The target is a bacterial FERM domain-containing protein.

Target sequence: MTRTESLRVQRYLREKFGNEEFLVKERRPSDGTAEVLLGDEFMGVVYRDEDEGEISFAFHMTILDMDLPEMS

Starting nanobody, numbered sequentially: EVQLVESGGGVVQPGGSLRLSCAASGFTFSVSYMYWYRQAAGIERELIASILILGHTNYVDSVKGRFTISRDNSENTMYLQMNSLRAEDTGLYYCAALTPLPGGKAADYWGQGTLVTVSS

In silico complex, binder last:
Amino acid sequence: MTRTESLRVQRYLREKFGNEEFLVKERRPSDGTAEVLLGDEFMGVVYRDEDEGEISFAFHMTILDMDLPEMS
Amino acid sequence: EVQLVESGGGVVQPGGSLRLSCAASGFTFSVSYMYWYRQAAGIERELIASILILGHTNYVDSVKGRFTISRDNSENTMYLQMNSLRAEDTGLYYCAALTPLPGGKAADYWGQGTLVTVSS
Repeated sequence: MTRTESLRVQRYLREKFGNEEFLVKERRPSDGTAEVLLGDEFMGVVYRDEDEGEISFAFHMTILDMDLPEMS
Repeated sequence: EVQLVESGGGVVQPGGSLRLSCAASGFTFSVSYMYWYRQAAGIERELIASILILGHTNYVDSVKGRFTISRDNSENTMYLQMNSLRAEDTGLYYCAALTPLPGGKAADYWGQGTLVTVSS
């Protein structure tokens, strides 16, 4: 992902979820995957997908079982 | 203790093939994003391929169509099949893991590297 692509995905996420704390950080070197954070919290990764002649950006988040809330 | 151990490096002629392995232990491999990096002498380490938890792959343009990343979660192992090798592919190949941790944290783990030499 380029820096420009990362900033565009970041803006999309901030608008989509109504939260300005989304940060999209490229891994180095800059044309790899990018990390998605909310504030200081790691959310997952985003990557550029070019398949069937179309470009998309996929956001993958893993939710660990031990982070799930307990229900009373 | 976390370990990433690369193997399968060696010396090959241009046009040859190698298969690298990255054996993982000490962390939950199945929830980790996995990466191959390489480093040639005098150059910064570069990302060349990645594979996500559900098996989606990404490659840098210089290796697309020649290299194939894969993973086997039952064996805690990631692979890199390298075909049509060129002199420019010579370098030290590292595996890396980005692992989600509880509480919204993440860890980066790195292997020691395995040497690939493509001699003309």

All structures and binding outcomes here are predictions from modeled complexes, not measurements.

## Trial 1: I53P/H56K

Tighter or looser binding after I53P/H56K?

Result: Tighter, the prediction says. In the binder's CDR2, Pro53 inherits isoleucine's contact with target His60. Lys56, like histidine, lies against target Tyr47, but adds salt bridges to target Asp49 and Asp51. Those charges may help, though neither replacement is tested alone. Both enter the running best.

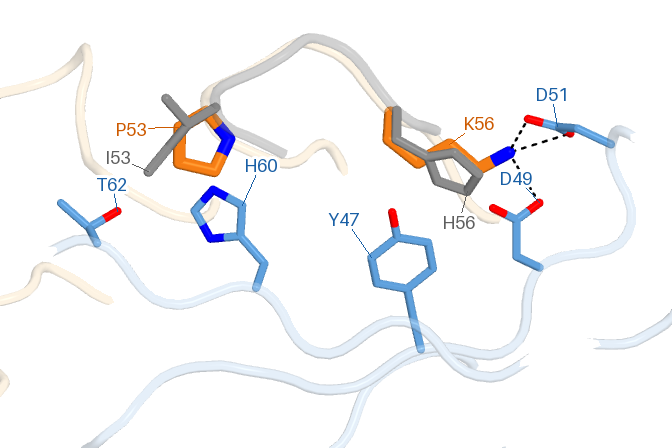
I53P/H56K near target Tyr47, Asp49, Asp51 and His60, with old side chains gray, new ones orange and target residues blue. Dashes in these pictures mark polar contacts in a single prediction; only those that persist from model to model count as bonds in the text.

## Trial 2: V31Q/L98S

Would the binder bind better or worse after V31Q/L98S?

Result: Far worse, as modeled. In CDR1, Val31 rests against target Thr62, which glutamine only grazes. In CDR3, Leu98 meets target Glu35 and Phe42, while serine loses the aromatic contact, probably leaving a hydrophobic surface uncovered.

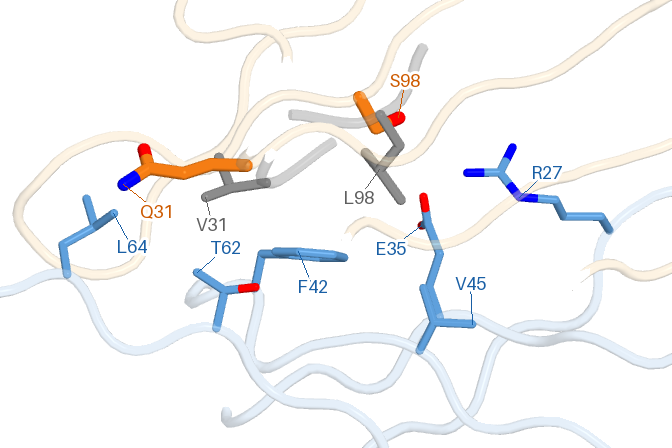
V31Q/L98S near target Glu35, Phe42 and Thr62.

## Trial 3: P102I/A106M

Is binding lost with P102I/A106M?

Result: Yes, predicted binding declines. In CDR3, Pro102 touches target Leu64 and Met66, but isoleucine reaches only Met66. Met106 keeps alanine's contact with target Phe42. Losing proline's rigidity may also matter.

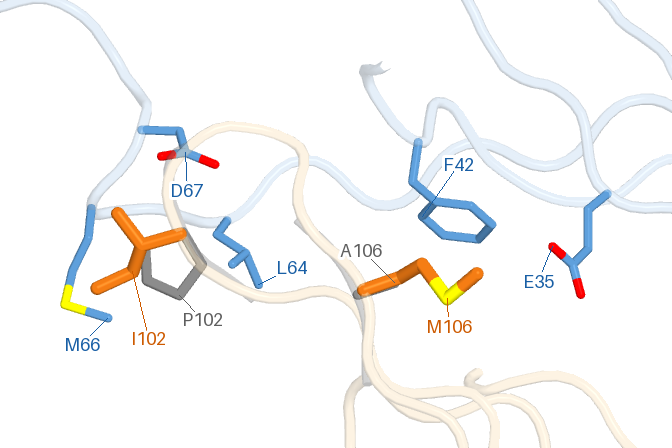
P102I/A106M near target Phe42, Leu64 and Met66.

## Trial 4: N58Q/G104Y

Tighter or looser binding after N58Q/G104Y?

Result: Neither, really, in the model. Binder Asn58 skims target Gly32 and Thr33, whereas glutamine reaches Tyr47 and hydrogen-bonds to the Arg48 backbone. Binder Tyr104 keeps glycine's backbone bond to target Phe42 and adds contacts with Glu41, Met43 and Asp67. The extra contacts bring no evident benefit, and the running best stands.

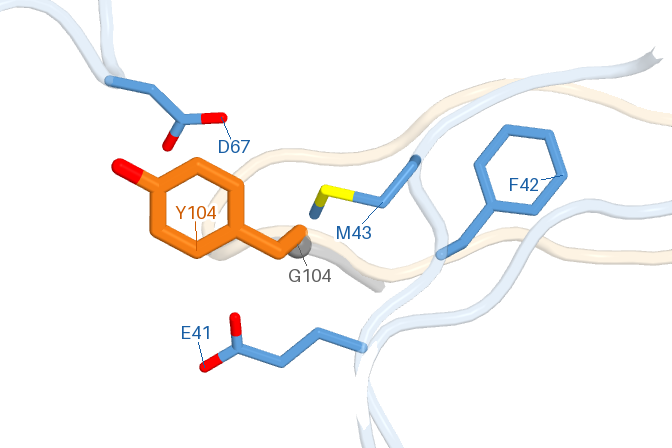
G104Y near target Glu41, Phe42, Met43 and Asp67.

## Trial 5: K56T/D108K

Would the binder bind better or worse after K56T/D108K?

Result: Far worse by prediction, with no reliable placement on the target. The replacements remove salt bridges from binder Lys56 to target Asp49 and Asp51, and from binder Asp108 to target Arg27. A lysine near that arginine could also be repelled.

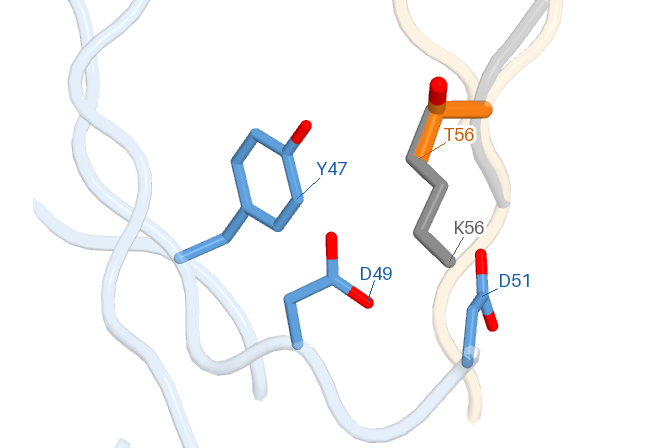
K56T, laid onto the earlier design's pose, near target Tyr47, Asp49 and Asp51.

## Trial 6: Y33L/P102W

Is binding lost with Y33L/P102W?

Result: Yes, it is expected to weaken. Binder Tyr33 spans target Phe42, Val45 and His60 and hydrogen-bonds to the histidine. Leucine, lacking the broad ring, retains only Val45. Binder Trp102 keeps target Met66 but gives up proline's contact with Leu64.

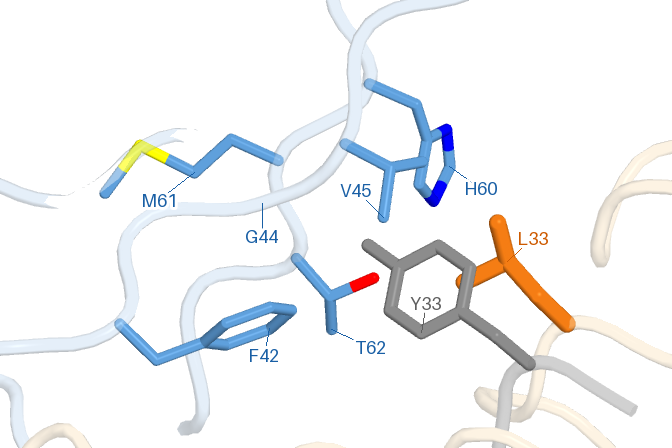
Y33L near target Phe42, Val45 and His60.

## Trial 7: Y35D

Tighter or looser binding after Y35D?

Result: Tighter, as computed. CDR1's Tyr35 leans on target Arg27, while aspartate forms a salt bridge with it, likely a better match for its positive charge. Binder Asp108 loses its own bridge to that arginine, but binder Ser50 and Asn58 gain contacts with target Asp31. Y35D joins the running best.

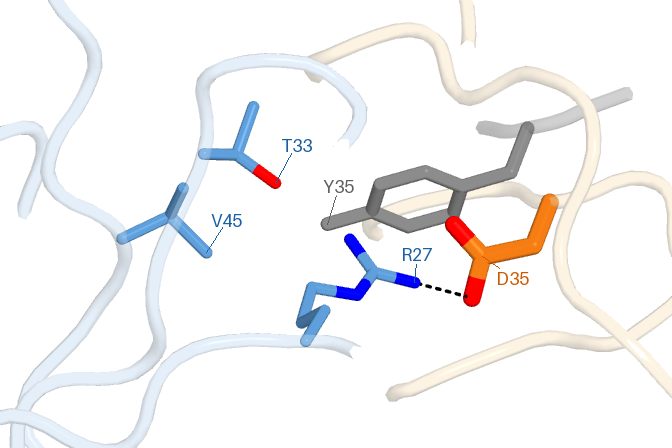
Y35D near target Arg27, Thr33 and Val45.

## Trial 8: P53N

Would the binder bind better or worse after P53N?

Result: Worse, the model suggests. Binder Asn53 trades proline's contact with target His60 for a hydrogen bond to Thr62, and binder Tyr33 loses its bond to the His60 backbone. The new polar contact seems insufficient compensation.

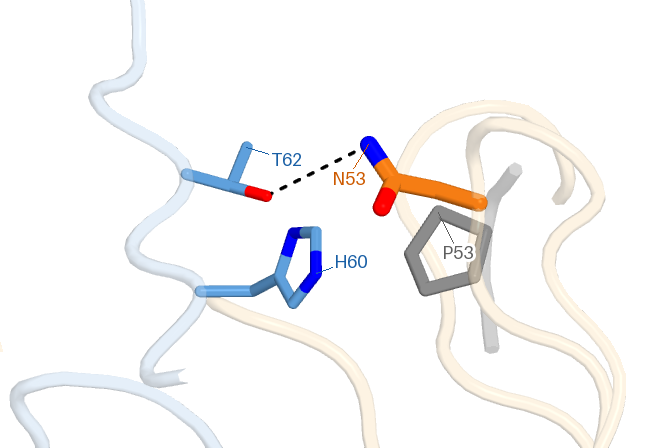
P53N near target His60 and Thr62.

## Trial 9: Y33R/A106V

Is binding lost with Y33R/A106V?

Result: Yes, predicted binding falls sharply, and the complex is too uncertain to read new contacts from. Binder Tyr33 and Ala106 both touch target Phe42 in the running best. Arginine may suit that hydrophobic patch poorly, and valine may crowd it.

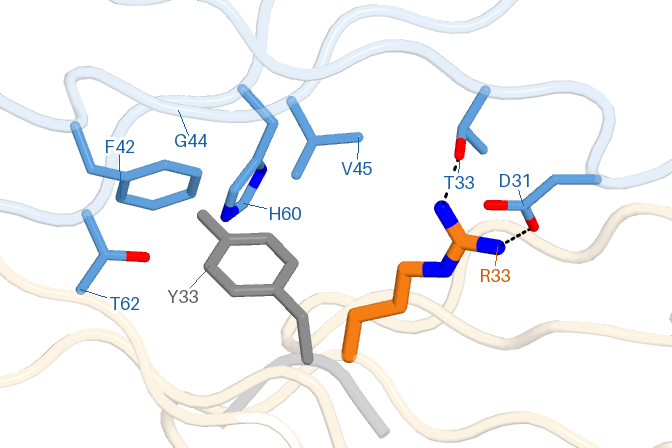
Y33R near target Phe42, Val45 and His60.

## Trial 10: V31I/Y33F

Tighter or looser binding after V31I/Y33F?

Result: Tighter, by prediction. Binder Ile31 keeps valine's contact with target Thr62. Phe33 sheds tyrosine's hydrogen bonds yet still covers target Phe42, Val45 and His60, suggesting that the ring matters more than the hydroxyl. Binder Ser50 gains a hydrogen bond to target Arg27, and binder Leu54 reaches His60. Both replacements join the running best.

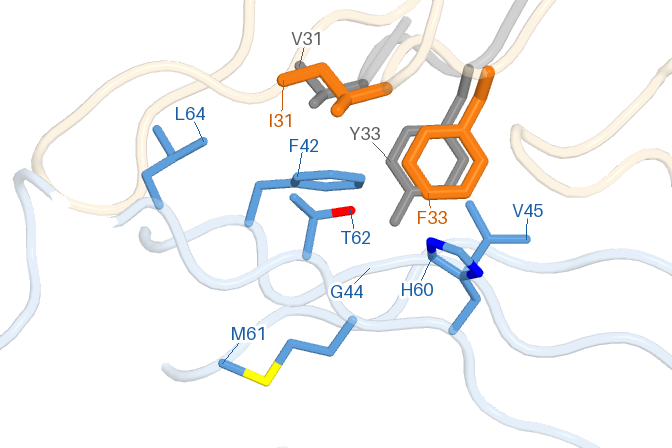
V31I/Y33F near target Phe42, Val45, His60 and Thr62.

## Trial 11: N58K

Would the binder bind better or worse after N58K?

Result: Far worse, as modeled. Binder Asn58 now sits against target Asp31 and Thr33, but lysine turns to Tyr47 and the Arg48 backbone. Binder Ser50 loses its bonds to target Arg27 and Asp31, a disruption that may outweigh the salt bridges binder Lys56 regains.

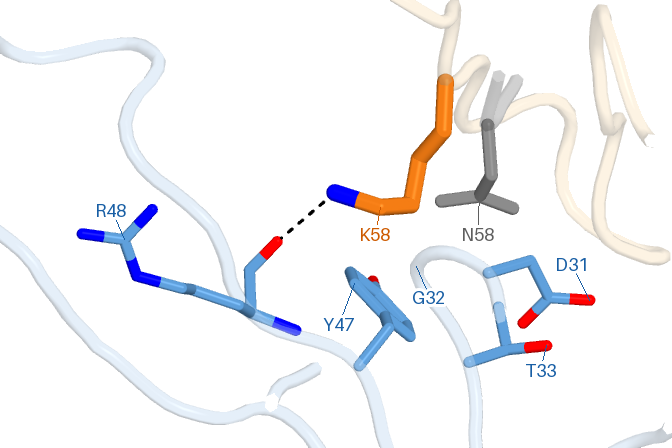
N58K near target Asp31, Thr33, Tyr47 and Arg48.

## Trial 12: P53A

Is binding lost with P53A?

Result: Yes, computed binding drops steeply. Alanine only brushes target His60 where binder Pro53 fits against it, and binder Leu52 loses that histidine too. Proline probably supplies both contact surface and a useful loop shape.

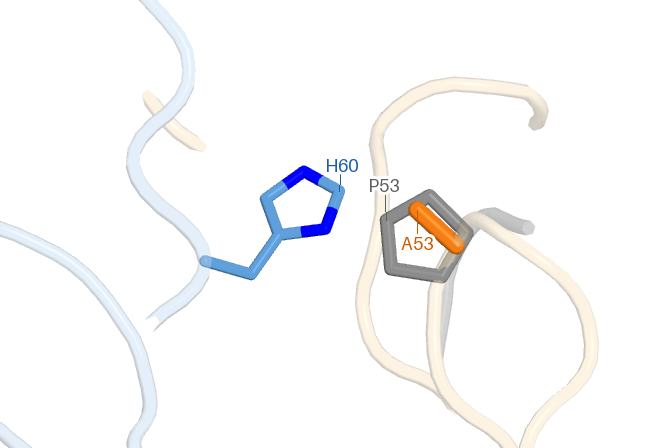
P53A near target His60.

## Trial 13: P53Q/L98N

Tighter or looser binding after P53Q/L98N?

Result: Much looser, in the prediction. Binder Gln53 leaves target His60 to hydrogen-bond with Thr62. Binder Asn98 bonds to target Glu35 and touches Arg27, but lacks leucine's contact with Phe42. The binder shifts, and its Phe33 also loses Phe42. Polar bonds appear to be poor substitutes for this packing.

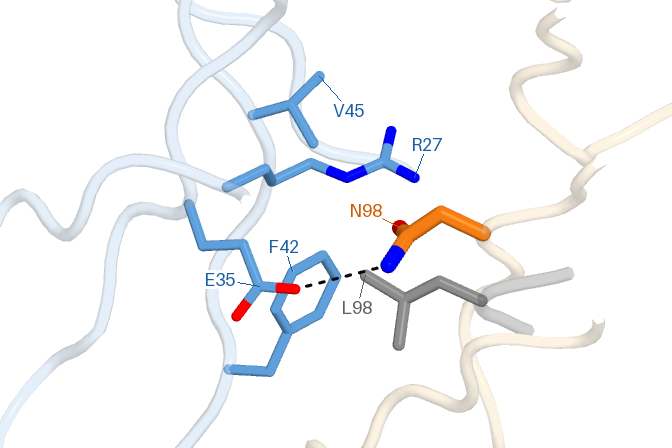
L98N near target Arg27, Glu35 and Phe42.

## Trial 14: P53I/K56Y

Would the binder bind better or worse after P53I/K56Y?

Result: Far worse, the model says. Binder Ile53 still meets target His60, and binder Tyr56 still meets Tyr47. Elsewhere, binder Leu47 and Ser50 lose target Arg27, so the cost may be indirect.

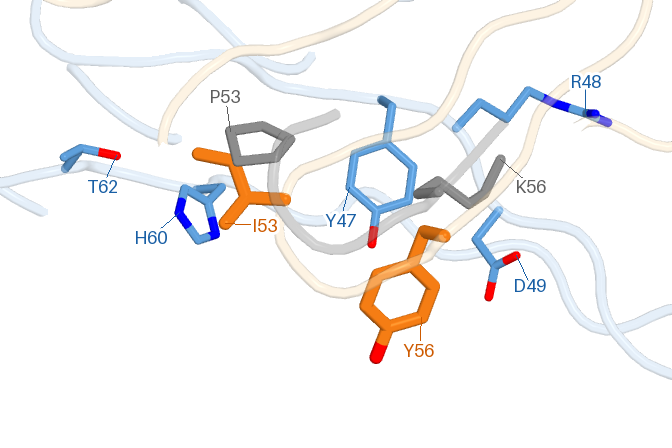
P53I/K56Y near target Tyr47, Asp49 and His60.

## Trial 15: L52Q

Is binding lost with L52Q?

Result: Yes, a large decline is predicted. CDR2's Leu52 contacts both Tyr47 and His60 on the target's strands, while glutamine keeps only Tyr47. A nonpolar side chain seems better suited to spanning those rings.

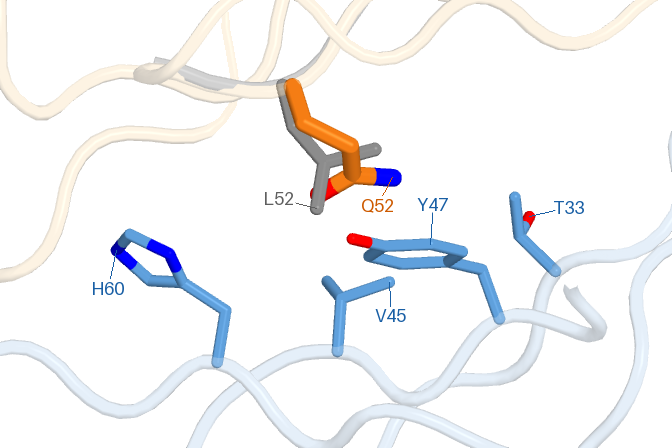
L52Q near target Val45, Tyr47 and His60.

## Trial 16: F33I/S50W

Tighter or looser binding after F33I/S50W?

Result: Much looser, as computed. Binder Ile33 keeps target Val45 but loses Phe42 and His60. Bulky binder Trp50 lies against target Gly32 and Thr33, giving up serine's hydrogen bonds to Arg27 and Asp31. Either loss could be responsible.

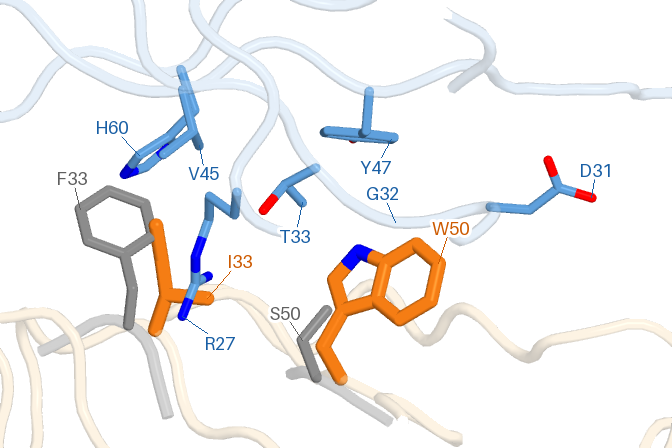
F33I/S50W near target Arg27, Asp31, Val45 and His60.

## Trial 17: G103R/G104K

Would the binder bind better or worse after G103R/G104K?

Result: Far worse, by prediction. Both CDR3 positions keep their backbone bonds, to target Asp67 and Phe42 respectively, and Lys104 adds a salt bridge to target Glu41. These contacts don't explain the decline, though the loop may need glycine's flexibility.

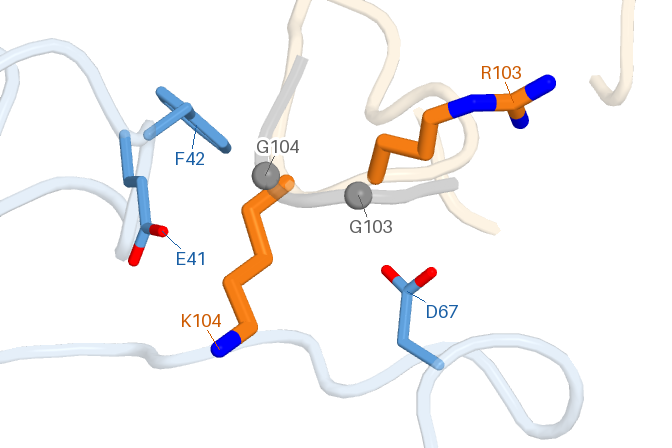
G103R/G104K near target Glu41, Phe42 and Asp67.

## Trial 18: K56F

Is binding lost with K56F?

Result: Yes, modeled binding weakens greatly. Phenylalanine keeps lysine's contact with target Tyr47, but binder Leu47 and Ser50 lose target Arg27, and binder Val60 loses target Pro29. Lysine's charge may suit the nearby target aspartates, although it forms no salt bridge in the running best.

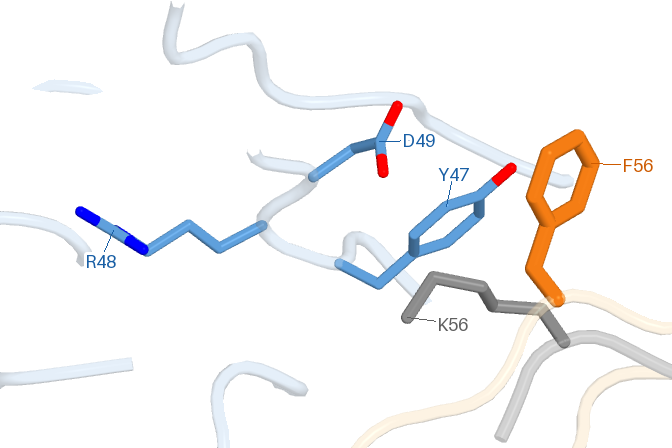
K56F near target Tyr47, Arg48 and Asp49.

## What this target wants

The overall best design comes from trial 10. It carries V31I/Y33F/Y35D/I53P/H56K and is predicted to bind far better than the start, with a confidently modeled interface.

Final sequence: EVQLVESGGGVVQPGGSLRLSCAASGFTFSISFMDWYRQAAGIERELIASILPLGKTNYVDSVKGRFTISRDNSENTMYLQMNSLRAEDTGLYYCAALTPLPGGKAADYWGQGTLVTVSS

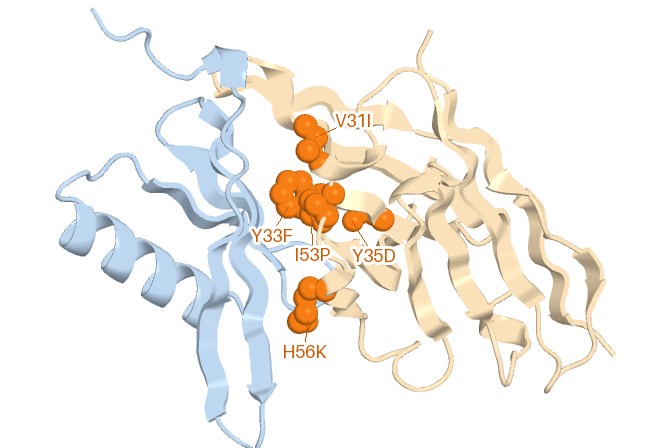
The final complex, with the target pale blue, the binder pale orange and side chains that differ from the start as orange spheres.

On the target's strands, the predictions favor nonpolar packing: an aromatic ring at binder position 33 over target Phe42, Val45 and His60, binder Leu52 and Pro53 against His60, and binder Leu98 against Phe42. Beside the target's Arg27 and Asp31 loop, they favor compact polar binder residues, with Asp35 supplying a negative charge, Ser50 hydrogen bonds and Asn58 a close fit. They also favor keeping the binder's Ile31, Lys56 and Pro102, with Gly103 and Gly104 bonding through their backbones.

The predictions argue against polar replacements at binder positions 52, 53 and 98, aromatics at 56, lysine at 58 and a basic pair at 103 and 104, though several of these are tested only alongside another replacement. An extra hydrogen bond or salt bridge does not guarantee better predicted binding, especially when existing packing is lost.